# A nanobody against an HTH gntR-type domain-containing protein

The surface covered by this nanobody combines helix, strand and loop residues of an HTH gntR-type domain-containing protein from Bacilli. It offers a hydrophobic patch of phenylalanine and leucine, charged side chains of both signs, and backbone groups available for hydrogen bonding.

Target sequence: MKKYELISEEIRKRIGTAYYPEDQPIPDENSLAAEFQCSRMTMKRALDLLVAEGLLFRKKEATVHLL

Starting nanobody sequence: QVQLVESGGGLVQAGGSLRLSCAASGSVSRIAYTGWYRQAPGKERELVAAINSSGSDTYYADSVKGRFTISRDNAKNTVYLQMNSLKPEDTAVYYCAARLRRSVKLYWGQGTQVTVSS

Modelled complex:
Amino acid sequence: MKKYELISEEIRKRIGTAYYPEDQPIPDENSLAAEFQCSRMTMKRALDLLVAEGLLFRKKEATVHLL
Amino acid sequence: QVQLVESGGGLVQAGGSLRLSCAASGSVSRIAYTGWYRQAPGKERELVAAINSSGSDTYYADSVKGRFTISRDNAKNTVYLQMNSLKPEDTAVYYCAARLRRSVKLYWGQGTQVTVSS
């Protein structure tokens, strides 16, 4: 599996277990990229998979929020 | 499990208004956010507006800000999308969707057609 797919699967798991508080933004892309030790573009691609599924959405400042 | 039923679509002239309703039933106390999506032919589905269960947090896509308003009536388990100043480019099938807390499963309505004529 590619790195962005592995990261996407872990974040999906976190959403399903409420690792992130349900009514708050998840950490921003830069913070997540630092945590997962990947580039910002890799994290963006991982999060885009979850946005395409409808599990996340982006606000105007590129903050990703749980749906 | 949750069931969502959209209503309120139709044909309207540009500049007109419509109000869409999304009635929820089933495990409605578990809903975290409810969103309105739209999909025009040949385009990808896009999130238009979203609201959390308390109504304290809302989101709007840039293309609809100032024209559309999302709201909810928790006594009726219904989320509304008030669409004002409609444009032909707002023509699409509108879907409501909800995710339950502590779940990755999304529930979708059947969709309601909105057609805006020039």

Numbering is sequential along each chain and follows no antibody scheme. All structures and binding changes here are computational predictions, not laboratory measurements.

At the start, binder Tyr33, Leu47 and Tyr59 gather around target Phe57, and binder Asp57 forms a salt bridge with target Lys59. In the binder's third complementarity-determining region (CDR3), Arg99 and Arg101 pair with target Glu22 and Asp23, respectively. Each step mutates the parent sequence, meaning the best design so far, and is judged against it.

## Step 1: Leu106→Trp

Leu106→Trp in CDR3 gives a much poorer predicted binder. The leucine rests against target Gly54, whereas the mutant cannot be placed with confidence. Glycine allows a close approach to the backbone, which may leave no room for an indole ring.

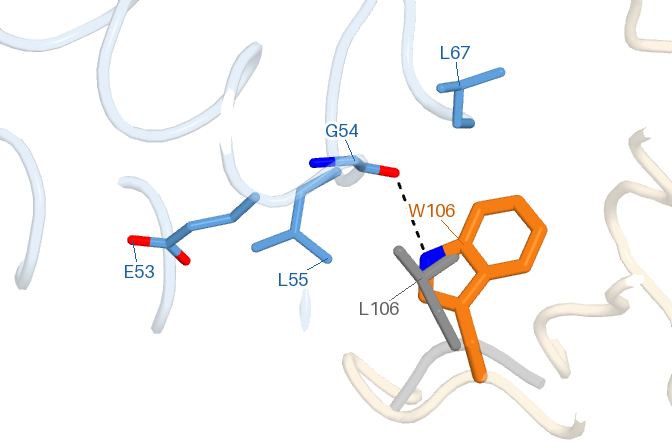
Leu106→Trp near target Gly54 and Leu55, with the old side chain in gray, the new one in orange and target residues in blue. Only one of the repeated predictions is pictured each time, with dashes for its possible hydrogen bonds; the text goes by what most predictions agree on, which may be fewer bonds.

## Step 2: Tyr59→Ser

In CDR2, Tyr59→Ser is predicted to be neutral, and tyrosine is retained. The ring lies against target Phe57 and Lys59; serine still touches Phe57 and hydrogen-bonds to Lys59. The polar contact may compensate for the smaller packing surface.

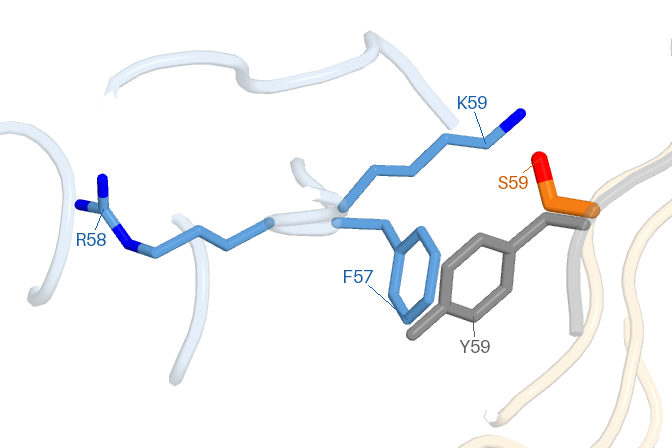
Tyr59→Ser beside target Phe57, Arg58 and Lys59.

## Step 3: Tyr33→Met

The CDR1 mutation Tyr33→Met leaves predicted binding about the same and is not adopted. Both side chains contact target Phe57 and Leu67, suggesting that this packing does not require an aromatic ring.

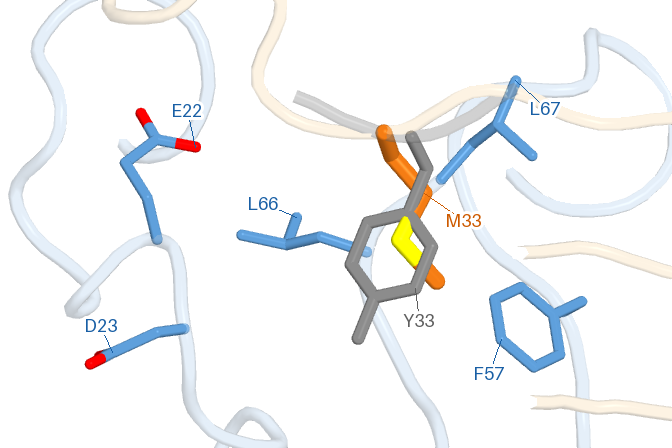
Tyr33→Met with target Phe57, Leu66 and Leu67.

## Step 4: Ser103→Asn

Ser103→Asn in CDR3 is predicted to be deleterious. Serine only grazes target Ile15 and Gly16, and the mutant has no reliable binding geometry. Such slight original contacts do not explain the loss.

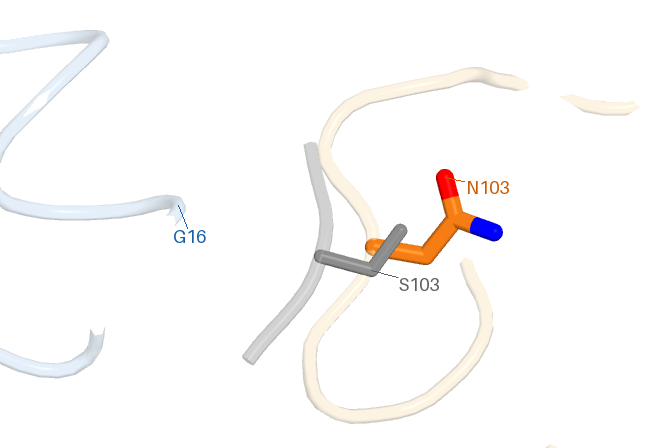
Ser103→Asn next to target Gly16.

## Step 5: Ala50→Ser and Leu106→Ile

Combining Ala50→Ser in CDR2 with Leu106→Ile in CDR3 yields a poorer predicted binder. In the parent sequence, the alanine brushes target Leu67 and the leucine meets target Gly54; the mutant's placement is uncertain. Either a hydroxyl near the hydrophobic patch or the altered branching at 106 could be responsible.

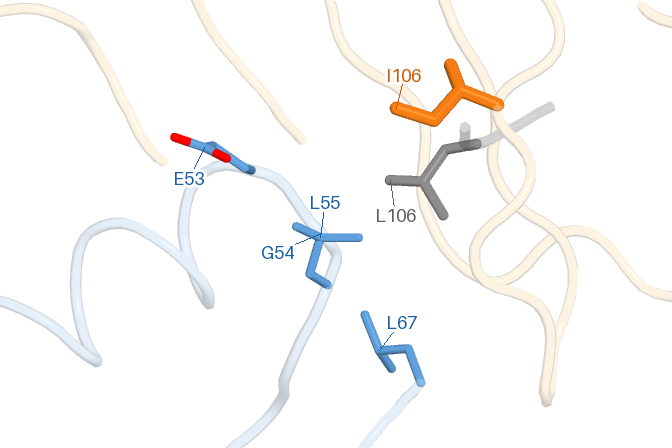
Leu106→Ile near target Gly54, Leu55 and Leu67.

## Step 6: Val104→Glu

With Val104→Glu in CDR3, the nanobody is a better predicted binder and becomes the parent sequence. Valine contacts target Arg12, Ile15 and Leu55, while glutamate lies against Arg12 alone. Elsewhere, binder Tyr33 gains packing and a hydrogen bond with target His65. A negative charge plausibly suits the neighborhood of Arg12, although no salt bridge is modelled.

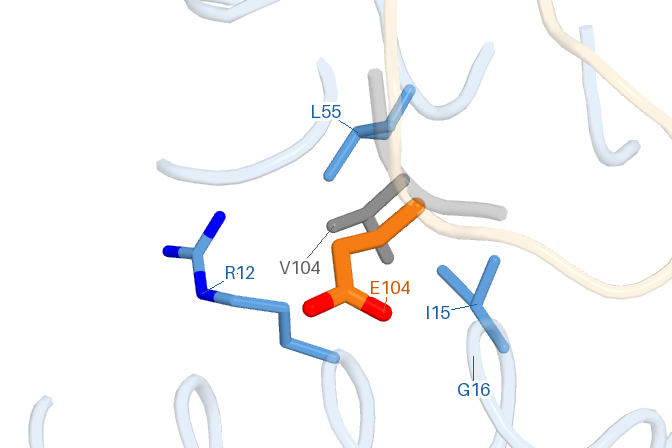
Val104→Glu among target Arg12, Ile15, Gly16 and Leu55.

## Step 7: Leu106→Phe

Leu106→Phe is predicted to be strongly deleterious. The CDR3 leucine now contacts target Gly54 and Leu55, and its replacement leaves no dependable model of the complex. As with tryptophan, a rigid ring seems ill suited to this space.

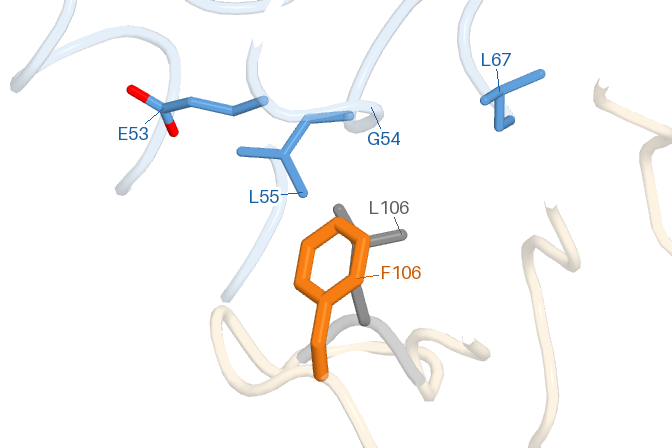
Leu106→Phe beside target Glu53, Gly54 and Leu55.

## Step 8: Tyr59→Lys

The Tyr59→Lys variant is a poorer predicted binder. Lysine keeps the contact with target Phe57 but exchanges target Lys59 for His65, to which it hydrogen-bonds. Binder Tyr33 loses its hold on Phe57 and His65, while binder Tyr37 and Leu47 gain contacts with target Gly54 and Leu67. Repulsion from the target's lysine, or competition with Tyr33, may outweigh these gains.

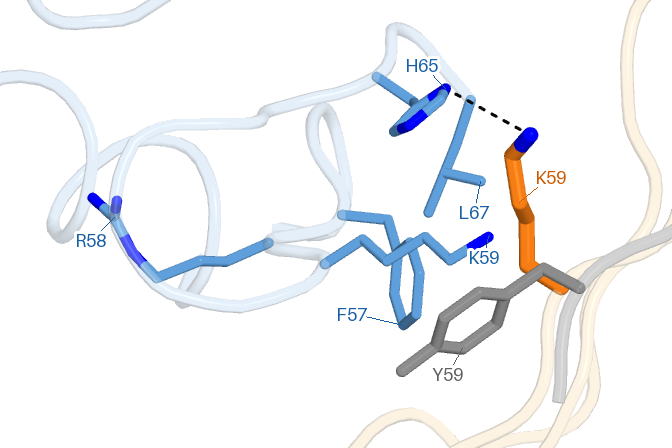
Binder Tyr59→Lys with target Phe57, Lys59 and His65.

## Step 9: Tyr33→Phe and Glu104→Ile

Together, Tyr33→Phe and Glu104→Ile make a much poorer predicted binder. Lacking the hydroxyl, Phe33 loses target His65 and touches Gly54 along with Phe57 and Leu67. Ile104 keeps target Arg12 and adds Leu55, but carries no charge. Binder Arg45, Tyr59 and Arg102 also lose contacts with target Ala52, Lys59 and Ala18, respectively. This suggests a shift of the whole interface, which the step cannot assign to either mutation.

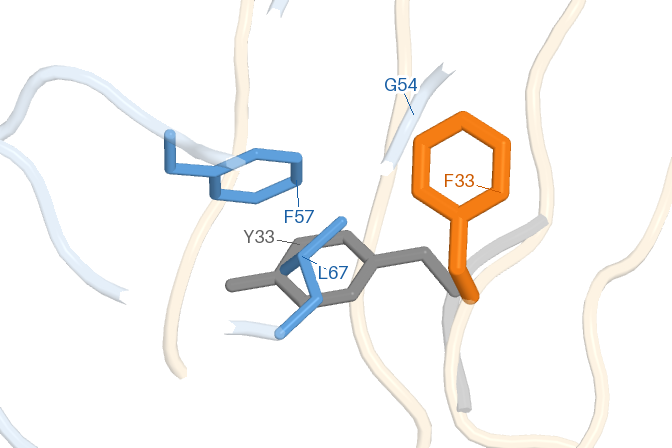
Tyr33→Phe near target Gly54, Phe57 and Leu67, with the old binder superimposed on the new pose.

## Step 10: Tyr33→Arg

Tyr33→Arg is predicted to be strongly beneficial and joins Glu104 in the parent sequence. Arginine preserves the packing with target Phe57 and Leu67, but gives up His65 and hydrogen-bonds to the backbone of target Leu66. Binder Tyr37 gains contacts with target Gly54 and Leu67, and target Ile15 now touches binder Glu104 in place of Arg99. Arginine probably suits the site because its aliphatic stem covers the hydrophobic patch while its polar tip reaches the main chain.

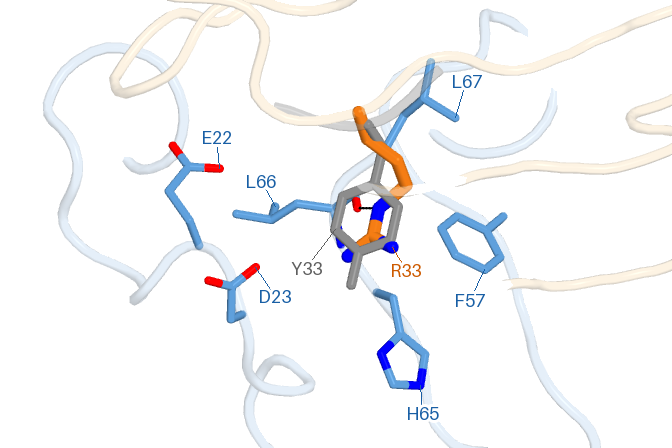
Tyr33→Arg among target Phe57, His65, Leu66 and Leu67.

## Step 11: Gly35→Arg

Gly35→Arg in CDR1 produces a much poorer predicted binder. Glycine scarcely reaches target Leu67, whereas arginine lies against it and hydrogen-bonds to its backbone; binder Leu47 reaches it too. However, binder Arg33 loses target Phe57, and binder Tyr37 loses its packing and backbone hydrogen bond at target Gly54. The added bulk appears to displace more valuable interactions than it supplies.

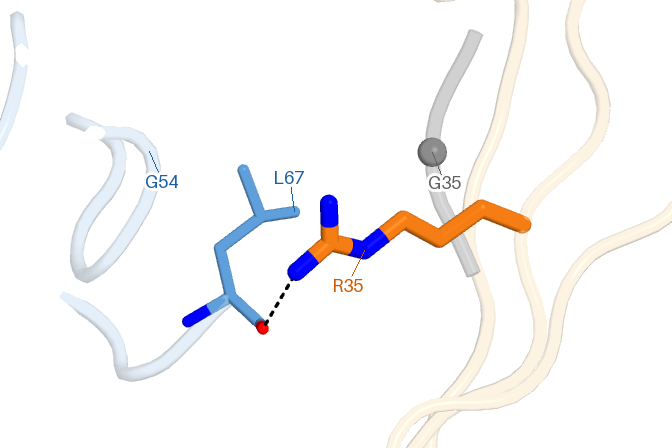
Gly35→Arg with target Gly54 and Leu67.

## Step 12: Ala32→Asp

Also in CDR1, Ala32→Asp is predicted to be strongly deleterious. Alanine makes only glancing contact with target Glu22, and no convincing complex emerges for the mutant. Repulsion between neighboring carboxylates is a reasonable explanation.

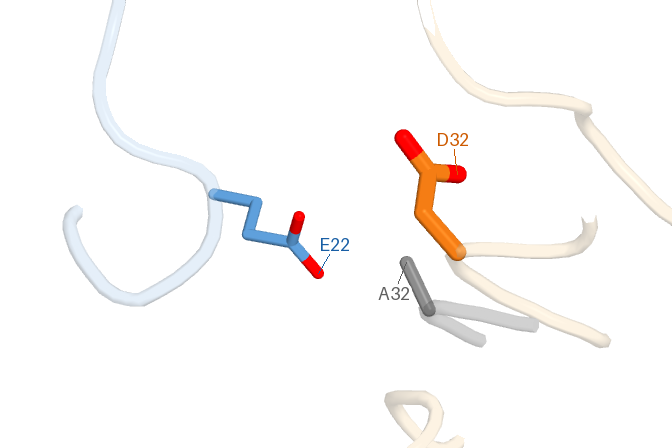
Ala32→Asp beside target Glu22.

## Step 13: Arg99→Phe and Ser103→His

The CDR3 variant carrying Arg99→Phe and Ser103→His is a much poorer predicted binder. Arg99 forms a salt bridge with target Glu22, lies along Leu66 and Leu67, and hydrogen-bonds to the Leu67 backbone, while Ser103 skims target Ile15 and Gly16. The mutant's contacts cannot be modelled reliably. Phenylalanine cannot supply arginine's polar interactions, but the histidine may also contribute to the loss.

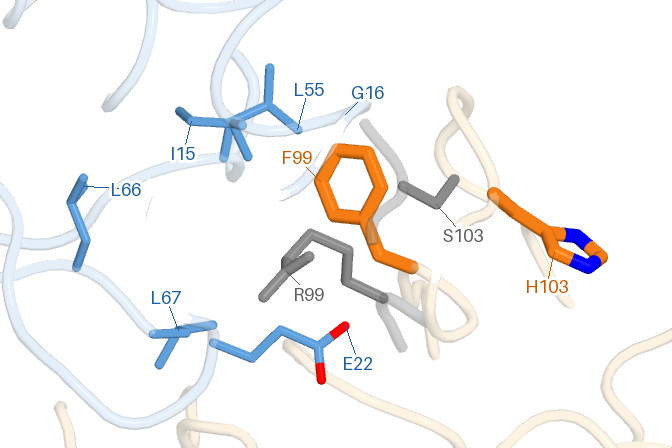
Arg99→Phe and Ser103→His with target Ile15, Gly16, Glu22, Leu66 and Leu67.

## Step 14: Ala50→Leu

For Ala50→Leu in CDR2, the predicted effect is strongly deleterious. Where alanine hardly meets target Leu67, leucine contacts both Leu67 and Phe57. Binder Tyr37, however, loses its packing with target Gly54 and Leu67 and its hydrogen bond to the Gly54 backbone. As at position 35, a larger side chain may prop the surfaces apart.

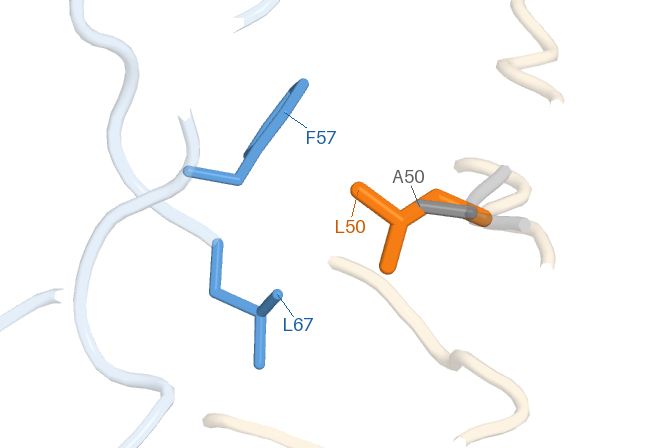
Ala50→Leu near target Phe57 and Leu67.

## Step 15: Arg33→Leu

Arg33→Leu makes the nanobody a much poorer predicted binder. Arginine spans target Phe57 and Leu67 and bonds to the Leu66 backbone; with leucine, the binding arrangement is uncertain. A short, branched hydrocarbon presumably lacks both the reach and the hydrogen-bond donor to replace it.

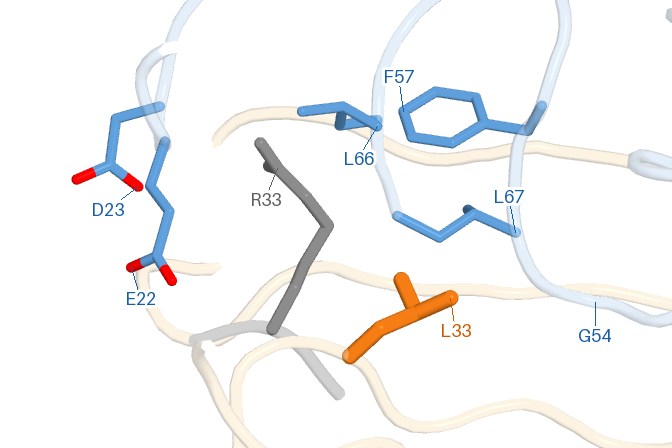
Arg33→Leu beside target Phe57, Leu66 and Leu67.

## Step 16: Asn52→Asp and Ser103→Thr

Asn52→Asp in CDR2 and Ser103→Thr in CDR3 are jointly predicted to be beneficial, and both enter the parent sequence. Neither residue at 52 has a persistent target contact, and threonine, like serine, only brushes target Ile15 and Gly16. Binder Tyr37 loses its contact with target Leu67. The contacts do not explain the gain, and neither mutation can be credited alone.

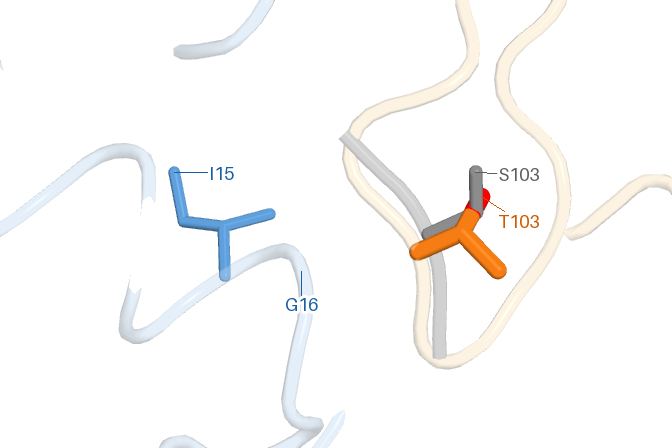
Ser103→Thr next to target Ile15 and Gly16.

## Step 17: Glu104→Ile

On its own, Glu104→Ile is predicted to be strongly deleterious. Glutamate by now touches target Arg12, Ile15, Gly16 and Leu55, and isoleucine retains all but Gly16. So large a loss with such similar packing suggests that the charge matters, in agreement with step 6.

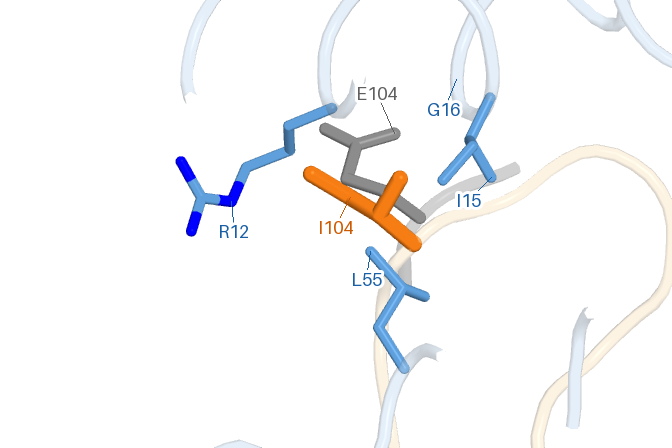
Glu104→Ile among target Arg12, Ile15, Gly16 and Leu55.

## The final design

The best design comes from step 16 and carries Tyr33→Arg, Asn52→Asp, Ser103→Thr and Val104→Glu. It is a much better predicted binder than the starting nanobody, and its interface is modelled with confidence.

Final sequence: QVQLVESGGGLVQAGGSLRLSCAASGSVSRIARTGWYRQAPGKERELVAAIDSSGSDTYYADSVKGRFTISRDNAKNTVYLQMNSLKPEDTAVYYCAARLRRTEKLYWGQGTQVTVSS

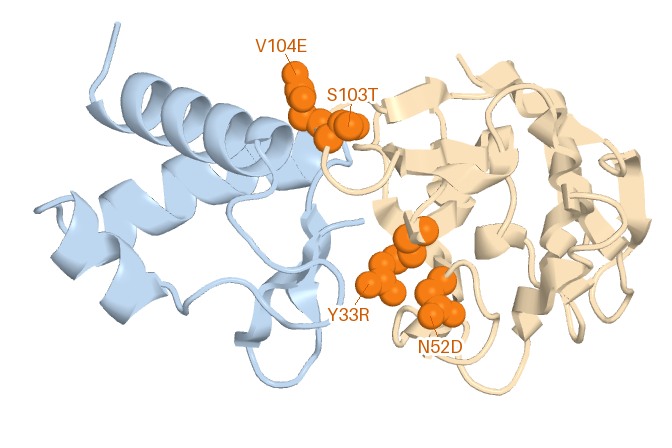
The whole final complex, with the target in pale blue, the binder in pale orange and side chains that differ from the start as orange spheres.

## What this target wants from a binder

The predictions favor side chains that combine packing with a suitable polar group. At binder position 33, arginine covers target Phe57 and Leu67 while bonding to the Leu66 backbone. At 104, beside target Arg12, glutamate is preferred to valine or isoleucine. Leucine at 106 suits target Gly54 and Leu55 far better than the aromatic rings tried. Position 59 accepts tyrosine or serine more readily than lysine, and Asp52 and Thr103 are favored as a pair, for reasons that remain unclear.

Other modelled contacts look worth preserving, though none was mutated in isolation. Binder Arg99, Arg101 and Arg102 converge on target Glu22, and binder Asp57 pairs with target Lys59. From the framework, Leu47 meets target Phe57, while Tyr37 and Arg45 hydrogen-bond to the backbone of target Gly54 and Ala52.

The predictions disfavor aspartate at 32, near target Glu22, asparagine at 103, and the bulky replacements tried at 35 and 50. Those last two positions appear best kept small, since the contacts gained there come at the expense of others nearby.